The surface covered by the binder lay across several strands and their adjoining loops on a type III secretion system chaperone from Comamonadaceae, where aliphatic side chains sat among polar and acidic ones. The binder was an antibody Fv, edited in successive trials that each began from the best design so far. All structures and outcomes were computed rather than measured, so every effect on binding should be read as a prediction.

Target sequence: MPTLDFPGLVQRYCQSVRLPSPVLDNGALCVIEPEDSSAVILAWDEERDDVVIIVPLDTRSAELDRQQAHDILCAAFVGQNLRGAAVGIDPTTGVLTLWRRLAGEAASLSRLTLDIRNTIEVAQELRR

Starting design: VH: QVQLVQSGAEVKKPGESLKISCKGSGYTFTDDHIGWVRQKPGKGLEWVGIINPSLSLTRYSPSFQGLVTFSADKSSSTAYLQWSSLQASDTAIYYCARRDVGGGHAGLDVWGQGTTVTVSS VL: QSVLTQPPSASGTPGQRVTISCSGGSSNFRVYEINWYQQLPATAPKLLIYNNNKRPSGVSDRFSGSKSGTSASLAISGLQSVDEADYFCAAALFFLNRHLFGGGTKLTVL

The two are predicted to dock like this:
């Protein structure tokens, strides 16, 4: 099976949105800032051949009460209220984090662009 | 207490196969992951990769992909590192180490004592 | 080459404070968990600092870690002869099981 050209894909994405050429760690990880104050982590899960798109939120899990946590879990059910994204807690920071996977076989510039945009927009909606 | 005990030193010739072991005790073996780390004589630490024994999921460092195989036996709480054909450049100490998944961090908190592998003609 | 750069050596005298640096090459460094390992002569490494600045149970508070921007530091206060060892930083990502070791720093206690 062909392996995803993750470095090439991310480079084309950055060029298309007029960001600087990405700096990749071992060809598999970069951080970009396509909009004001939003960091997007793009990673290549080489074992699954997926792109992982990660957007940290500003909220720490310890700041959530029971009802807020319940509501977030409901919104995340099958991704229905998060435009297909999942939500979790980054164990390093304790911060709520949106994430999604894009299968390498489906990864195109247009699909990556859409998935990044949708994830950022959900993040903006949740911060409100 | 949590321990990882590795099999004894090995002296091998190029082209021979080898399987070394790492037995965990004092914790639920399938709750956590086992990483493998190589240290060549007089050199630093190199990441070889990691296995999730519960799901038999492996992730190899790119420089080791295709050169080694990880496996685990849940019933004996033992992880294995295996070569099909050793080279002299495989001469090193090989450590296993636990990543405590429930701890929410990526640190390797418990290490085996290491297995010295010597490959010479 | 290692993504993480450490000085190959460091030294100090008993009672002093010594710092060991660990530098990343890009802003990507900010997303990694930085861990520190101590390796005493002829022994297995030991986790000294995890998650940038946390100490496992049983590790002396003379050891502290910090991380900012593109670098991290291990500080050893009240230096003792038993601290003579190799020290490795490691950059890790929990969700991808990625680990990257620095080249190591040999600490000599004069």
């Amino acid at each position: 099976m062909p392996t995803l050209d993750f470095p090439g894909l991310v480079q084309r994405y950055c060029q298309s949105v007029r960001l600087p050429s990405p700096v990749l760690d071992n060809g598999a990880l970069c951080v970009i800032e396509p909009e004001d104050s939003s960091a997007v982590i793009l990673a290549w899960d080489e074992e699954r051949d997926d792109v992982v798109i990660i957007v940290p939120l500003d909220t720490r899990s310890a700041e959530l009460d029971r009802q807020q946590a319940h509501d977030i879990l409901c919104a995340a059910f099958v991704g229905q209220n998060l435009r297909g994204a999942a939500v979790g807690i980054d164990p390093t920071t304790g911060v709520l984090t949106l994430w999604r996977r894009l299968a390498g076989e489906a990864a195109s510039l247009s699909r990556l662009t859409l998935d990044i945009r949708n994830t950022i927009e959900v993040a903006q909606e949740l911060r409100r | 207490q949590v321990q990882l005990v590795q099999s004894g030193a090995e002296v091998k010739k190029p082209g021979e196969s080898l399987k070394i072991s790492c037995k965990g005790s004092g914790y639920t073996f399938t709750d956590d992951h086992i990483g493998w780390v190589r240290q060549k004589p007089g050199k630093g630490l190199e990441w070889v990769g990691i296995i999730n024994p519960s799901l038999s999921l492996t992730r190899y460092s790119p420089s080791f992909q295709g050169l080694v195989t990880f496996s685990a036996d849940k019933s004996s709480s033992t992880a294995y590192l295996q070569w099909s054909s050793l080279q002299a450049s495989d001469t090193a100490i090989y450590y296993c180490a636990r990543r405590d998944v429930g701890g929410g961090h990526a640190g390797l908190d418990v290490w085996g004592q290491g297995t010295t592998v010597t490959v010479s003609s | 080459q290692s993504v993480l750069t450490q000085p190959p050596s460091a030294s100090g005298t008993p009672g002093q404070r010594v710092t060991i640096s660990c530098s990343g090459g890009s802003s990507n460094f900010r997303v990694y968990e930085i861990n520190w390992y101590q390796q005493l002569p002829a022994t297995a490494p030991k986790l000294l600092i995890y998650n940038n600045n946390k100490r496992p149970s049983g590790v002396s508070d003379r050891f502290s870690g910090s991380k900012s921007g593109t670098s991290a530091s291990l500080a050893i206060s009240g230096l003792q002869s038993v601290d003579e060892a190799d020290y490795f930083c490691a950059a890790a990502l929990f969700f991808l099981n990625r680990h990257l070791f620095g080249g190591g720093t040999k600490l000599t206690v004069l």

Residues are numbered sequentially along each chain, not by an antibody numbering scheme. The prefixes H: and L: mark the binder's heavy and light chains, and residues without a prefix belong to the target.

In the starting model, the light chain made most of the interface. Its CDR-L1 lay along the target from V23 to E33 and reached I41, CDR-L2 met T92, and CDR-L3 rested against A43, D45, I54 and P91. The heavy chain contributed a salt bridge from H:R59 to D45.

In trial 1, H:G104->Y in CDR-H3 was predicted to make the Fv a better binder than the starting design. The glycine had only grazed P91 and T92, whereas the tyrosine packed against P91. Aromatic rings pair well with the ring of proline, and this added contact probably accounted for the gain. The edit was carried forward.

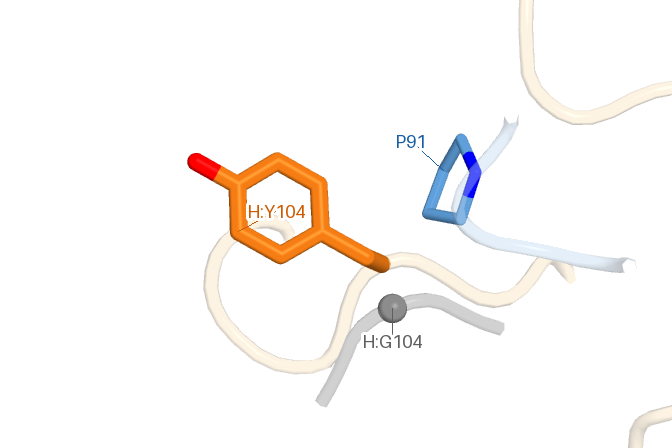
H:G104->Y is shown beside target P91, with the old side chain in gray, the new one in orange and the target in blue. Here and below, any dashes link polar atoms that lie close in one sampled model; only those that persist from model to model count as bonds in the text.

In trial 2, grafting L:Y32->E onto the best design so far greatly loosened its modelled grip on the target. This CDR-L1 tyrosine had formed a hydrogen bond to D25 and lain against both D25 and L29. The variant could not be placed reliably on the target, but a glutamate would be expected to give up the aromatic packing and bring a negative charge close to D25. The tyrosine was retained.

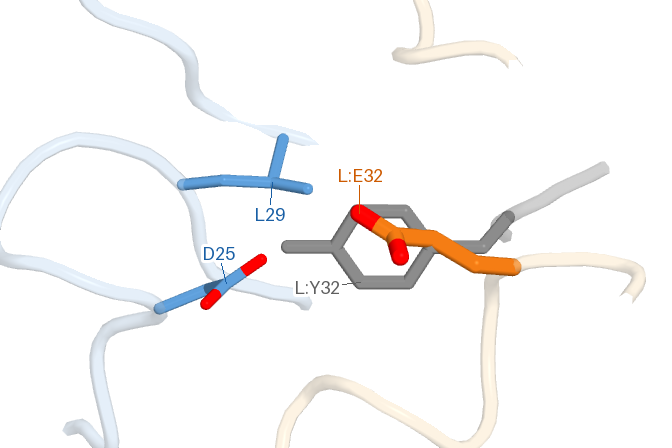
L:Y32->E is shown with target D25 and L29.

For the L:N51->P variant of trial 3, the interface was computed to bind worse. The asparagine, in CDR-L2, had rested against T92, and no dependable bound structure emerged with proline. Because proline restricts the backbone and lacks an amide hydrogen, it may have distorted the loop. The edit was discarded.

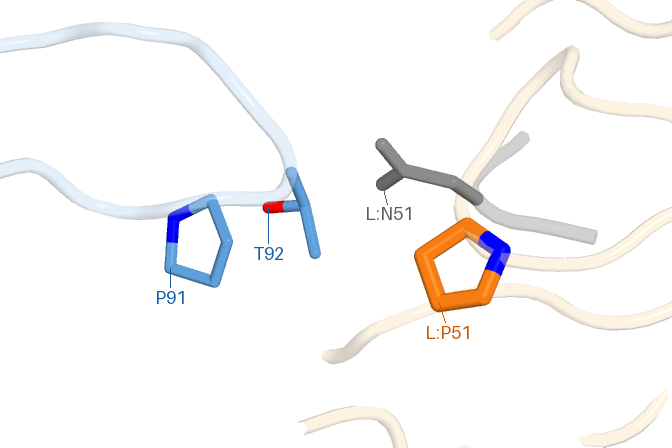
L:N51->P is shown with target P91 and T92.

Introducing L:K54->E into CDR-L2 in trial 4 sharply lowered the predicted affinity. The lysine had made no lasting contact with the target, and the variant's position was uncertain, so the contacts did not explain the loss. One possibility was that reversing the charge made the Fv less compatible with an acidic target surface. The lysine stayed.

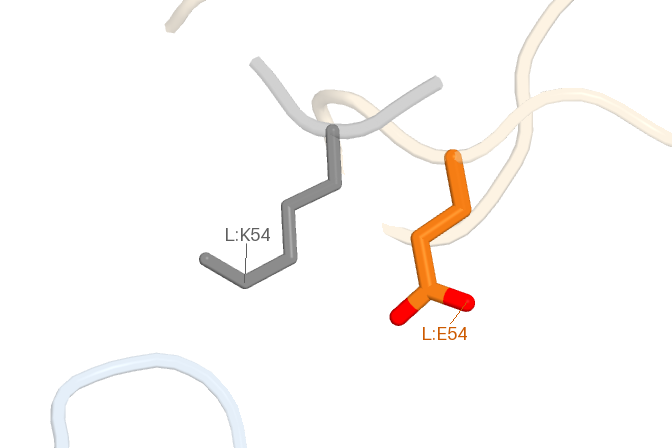
L:K54->E is shown, with no target residue near enough to be drawn.

In trial 5, the L:E33->D variant's predicted hold on the target was looser than that of the best design so far. The CDR-L1 glutamate had only brushed T92, and the aspartate variant gave no trustworthy complex. With the charge conserved, side-chain length or local loop geometry may have mattered, although so faint a contact offered little explanation. The edit was dropped.

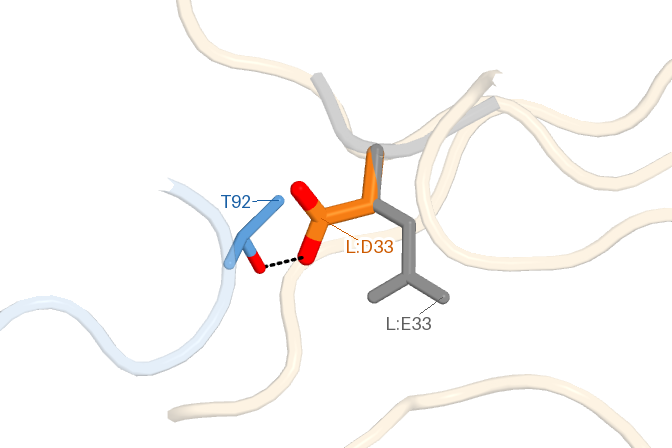
L:E33->D is shown with target T92.

In trial 6, L:N28->S was expected to weaken binding severely. From CDR-L1, the asparagine had hydrogen-bonded to D25 and to the backbone of V23 and V31, while fitting against D25, L29 and C30. The serine variant had no well-defined placement. A short hydroxyl side chain probably could not span the partners reached by an amide, with its separate donor and acceptor groups, and the asparagine was kept.

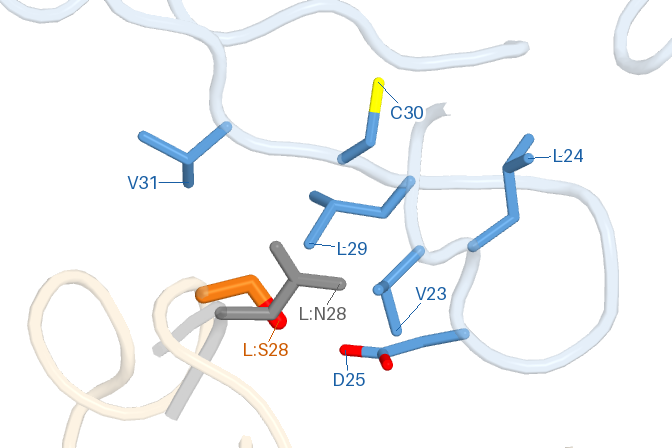
L:N28->S, laid onto the earlier design's pose, is shown with target V23, L24, D25, L29, C30 and V31.

In trial 7, L:R98->W in CDR-L3 was predicted to yield a better binder than the best design so far. The arginine's salt bridge with E46 gave way to tryptophan packing against D25, N26 and L29, and H:P62 gained a contact with N26. Exposed salt bridges often contribute little because water competes for both charges, so covering this patch with a broad indole ring was plausibly worth more. The tryptophan was carried forward.

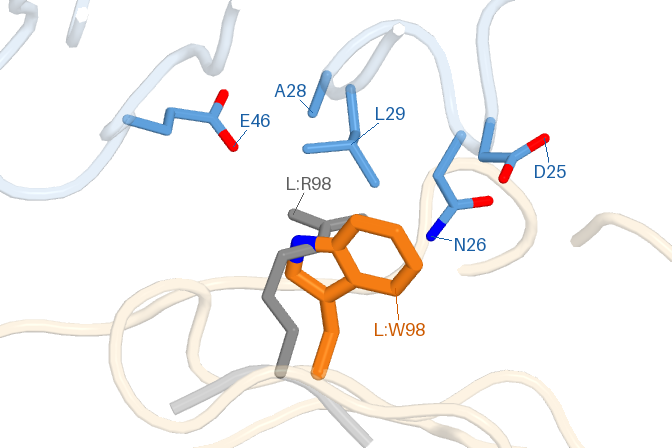
L:R98->W is shown with target D25, N26, A28, L29 and E46.

Trial 8 grafted H:Y104->F and L:L100->V onto the best design so far, leaving its modelled grip about the same. Phenylalanine lay against P91 as tyrosine had, while the shorter valine in CDR-L3 lost the leucine's marginal contact with N26. This suggested that the ring at H:104 mattered more than its hydroxyl, although the two edits could have offset each other. Neither was adopted.

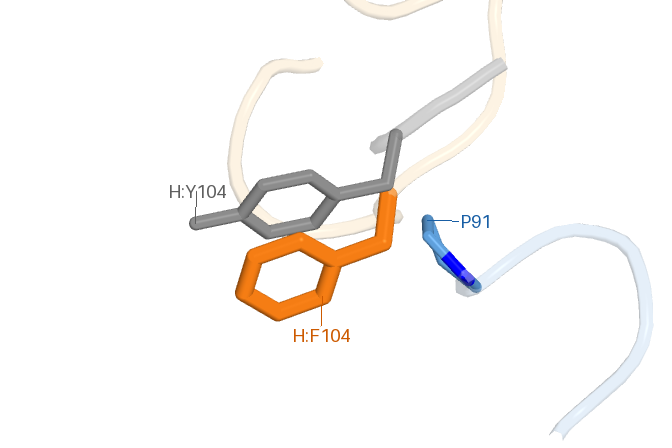
H:Y104->F is shown with target P91.

For the L:R30->W variant of trial 9, the interface was predicted to bind far worse. This CDR-L1 arginine had formed a salt bridge with target E33, and the variant could not be positioned with confidence. Tryptophan removed the charge and replaced a flexible chain with a rigid ring system, either of which could have been responsible. The arginine remained.

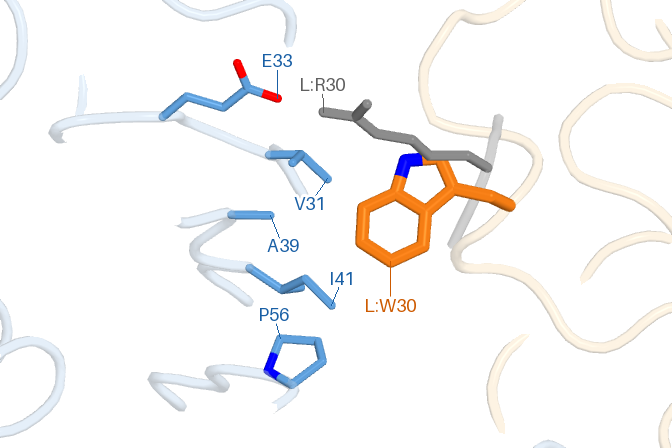
L:R30->W is shown with target V31, E33, A39, I41 and P56.

Introducing L:N28->L and L:Y32->W together in trial 10 greatly lowered the computed affinity. Both original residues had hydrogen-bonded to D25, and the asparagine had also engaged the target backbone. No reliable complex was obtained for the variant. Leucine cannot make side-chain hydrogen bonds and tryptophan lacks the tyrosine hydroxyl, so the polar network was probably disrupted, but this trial could not divide the loss between the edits. Both were discarded.

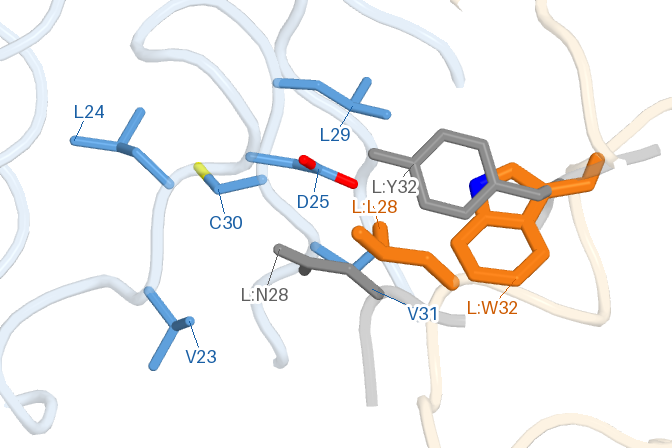
L:N28->L and L:Y32->W are shown with target V23, L24, D25, L29, C30 and V31.

Trial 11 combined H:V101->T with L:V31->A, and the variant's predicted hold was firmer than that of the best design so far. Position H:101, in CDR-H3, had no persistent target contact before or after. In CDR-L1, the valine had packed against target V31 and I41, whereas the alanine met L29 and I41.

Elsewhere, H:H33 gained a hydrogen bond to E47, L:N28 came against L29, and L:F95 reached D45. The contacts of H:P62 with N26, H:Y104 with P91 and L:S26 with V23 were lost. Such scattered changes suggested that the Fv had settled differently, perhaps helped by the smaller side chain at L:31, but neither edit could be credited alone. Both were carried forward.

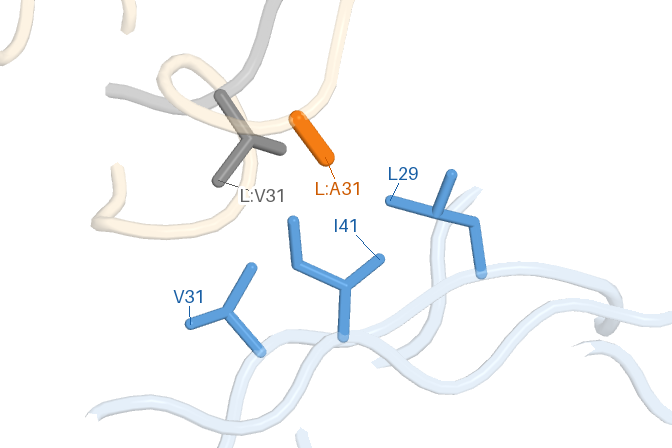
L:V31->A is shown with target L29, V31 and I41.

In trial 12, L:A92->G was expected to improve binding. Neither residue at this CDR-L3 position made a stable contact with the target, so the contacts left the gain unexplained. Glycine tolerates backbone angles that alanine disfavors and may have eased the loop into its bound shape. The edit was kept.

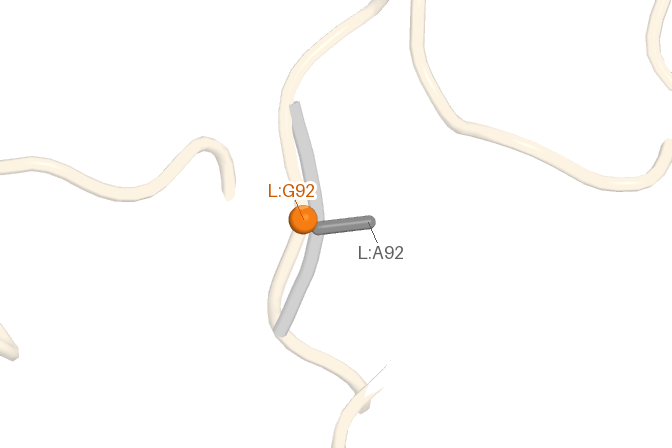
L:A92->G is shown, with no target residue within drawing range.

In trial 13, L:H99->F, also in CDR-L3, was predicted to make the Fv a better binder. The histidine had not engaged the target consistently, and the phenylalanine only skimmed N26. That touch seemed too small to explain the outcome, and the nonpolar ring may instead have improved packing within the antibody next to L:W98. The phenylalanine was carried forward.

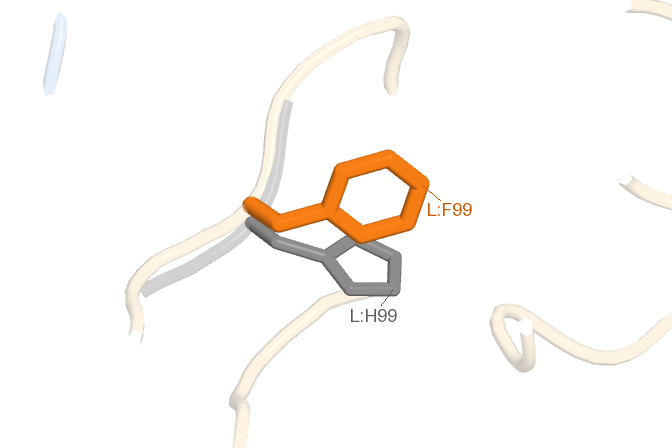
L:H99->F is shown, with no target residue close enough to appear.

In trial 14, grafting L:N28->L alone onto the best design so far greatly loosened its modelled grip. Leucine still lay against D25, L29 and C30, and also against target V31, but the hydrogen bonds to D25 and to the backbone of V23 and V31 were gone. Nearby, L:R30 lost the packing it had by then made against V31 and A39, and L:A31 lost L29. Taken with the serine variant, this implied that the site needed both the reach and the hydrogen bonding of asparagine. The edit was rejected.

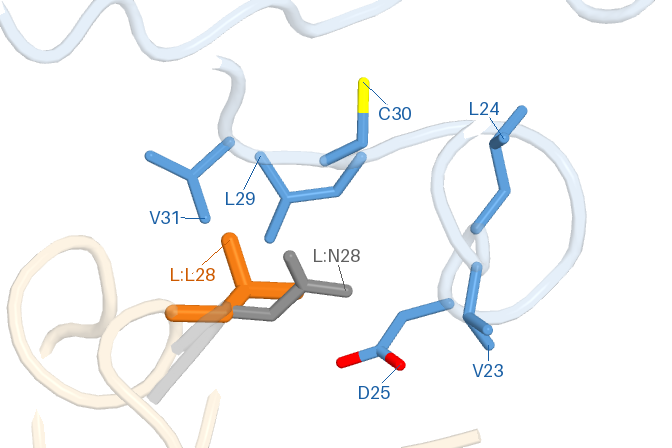
L:N28->L is shown with target V23, L24, D25, L29, C30 and V31.

For the trial 15 variant, carrying L:Y32->M and L:N52->D, the interface was computed to bind far worse. Methionine preserved the contact with L29 but neither bonded to nor packed against D25. In CDR-L2, aspartate kept the asparagine's hydrogen bond to T92 but lost its packing there. L:N28 gained a hydrogen bond to the L29 backbone, and L:R30 exchanged its contacts with V31 and A39 for a salt bridge with E33. Losing the tyrosine's hold on D25 would fit the other variants at L:32, although the added negative charge at L:52 might also have contributed. Neither edit was retained.

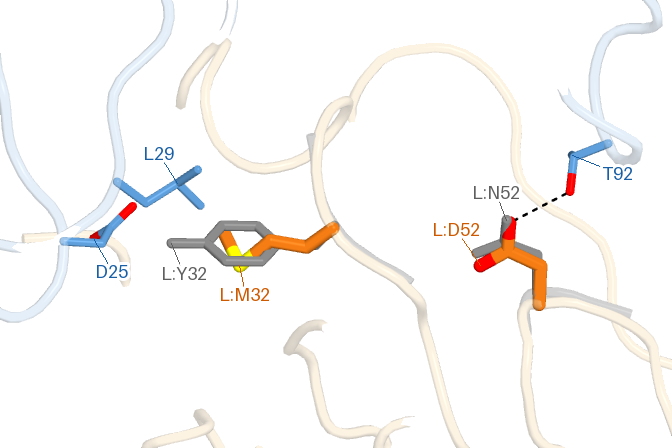
L:Y32->M and L:N52->D are shown with target D25, L29 and T92.

Introducing L:A31->Y in trial 16 sharply lowered the predicted affinity. The alanine had fitted against L29 and I41, while the tyrosine contacted target V31, I41 and P56. Its neighbors lost ground, with L:N28 parting from C30 and L:R30 from V31 and A39. The large ring probably kept CDR-L1 from seating closely, and the alanine was retained.

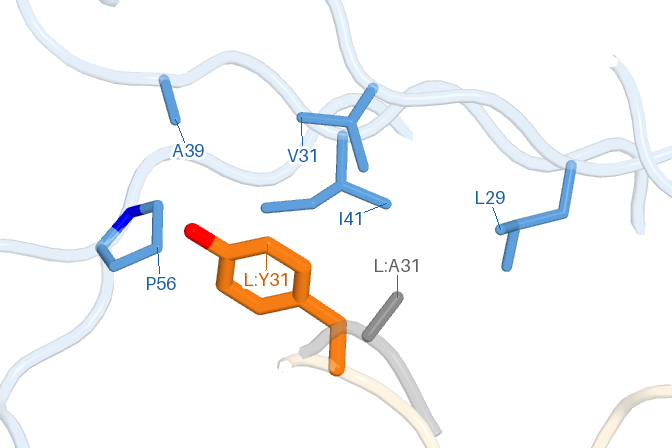
L:A31->Y is shown with target L29, V31, A39, I41 and P56.

In trial 17, the L:L100->I variant's modelled hold was neither appreciably firmer nor looser than that of the best design so far. The leucine had lightly touched D25 and N26, whereas isoleucine packed against D25, and L:N97 gained a hydrogen bond to E47. These additions brought no clear benefit, which, alongside the earlier valine variant, suggested a position tolerant of different aliphatic side chains. The leucine stayed.

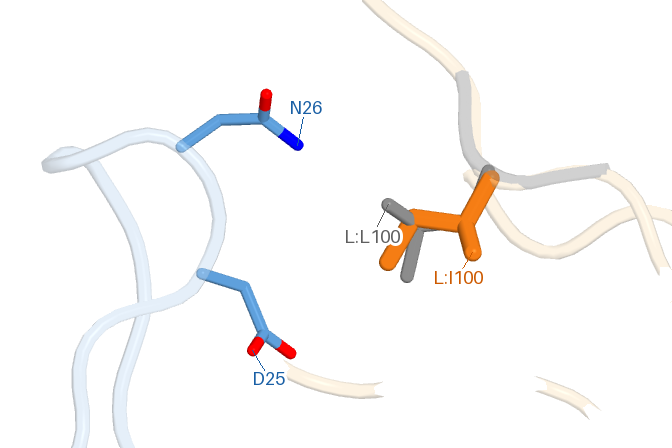
L:L100->I is shown with target D25 and N26.

The best design overall was therefore the one reached in trial 13, which was predicted to bind far better than the starting design. It carried H:V101->T, H:G104->Y, L:V31->A, L:A92->G, L:R98->W and L:H99->F.

Final design: VH: QVQLVQSGAEVKKPGESLKISCKGSGYTFTDDHIGWVRQKPGKGLEWVGIINPSLSLTRYSPSFQGLVTFSADKSSSTAYLQWSSLQASDTAIYYCARRDTGGYHAGLDVWGQGTTVTVSS VL: QSVLTQPPSASGTPGQRVTISCSGGSSNFRAYEINWYQQLPATAPKLLIYNNNKRPSGVSDRFSGSKSGTSASLAISGLQSVDEADYFCAAGLFFLNWFLFGGGTKLTVL

Its interface was modelled with confidence. CDR-L1 and L:W98 converged on D25 and L29, supported by hydrogen bonds from L:S2 to D25 and from L:Q1 to the N26 backbone. L:F95 covered A43, D45 and V52, and L:N52 bonded to T92. On the heavy chain, H:H33 and H:N52 hydrogen-bonded to E47, H:L55 and H:L57 packed against it, and H:R59 formed a salt bridge with E46.

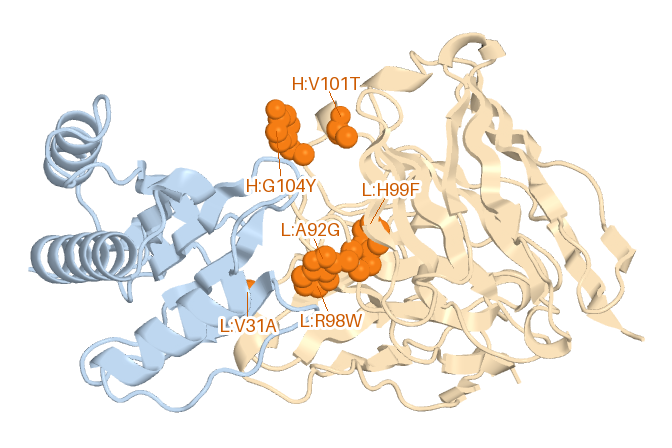
The whole final complex is shown with the target in pale blue, the binder in pale orange and the side chains that differ from the start as orange spheres.

Taken together, the predictions favored a binder that satisfied D25 and the nearby backbone with hydrogen bonds while covering L29 with nonpolar surface. That meant asparagine at L:28, tyrosine at L:32 and tryptophan at L:98, with a small side chain at L:31 and arginine rather than tryptophan at L:30. Around this core, the preferred model had an aromatic ring at L:95 and polar or basic heavy-chain partners for E46 and E47, although these positions were never varied. Glycine at L:92, phenylalanine at L:99 and an aromatic residue at H:104 were also favored, despite having little or no direct contact in the final complex. The predictions argued against trading the hydrogen bonds of CDR-L1 for hydrophobic contact, adding bulk at L:31, shortening L:N28 or L:E33, placing proline at L:51, and introducing glutamate at L:32 or L:54 against this acidic surface.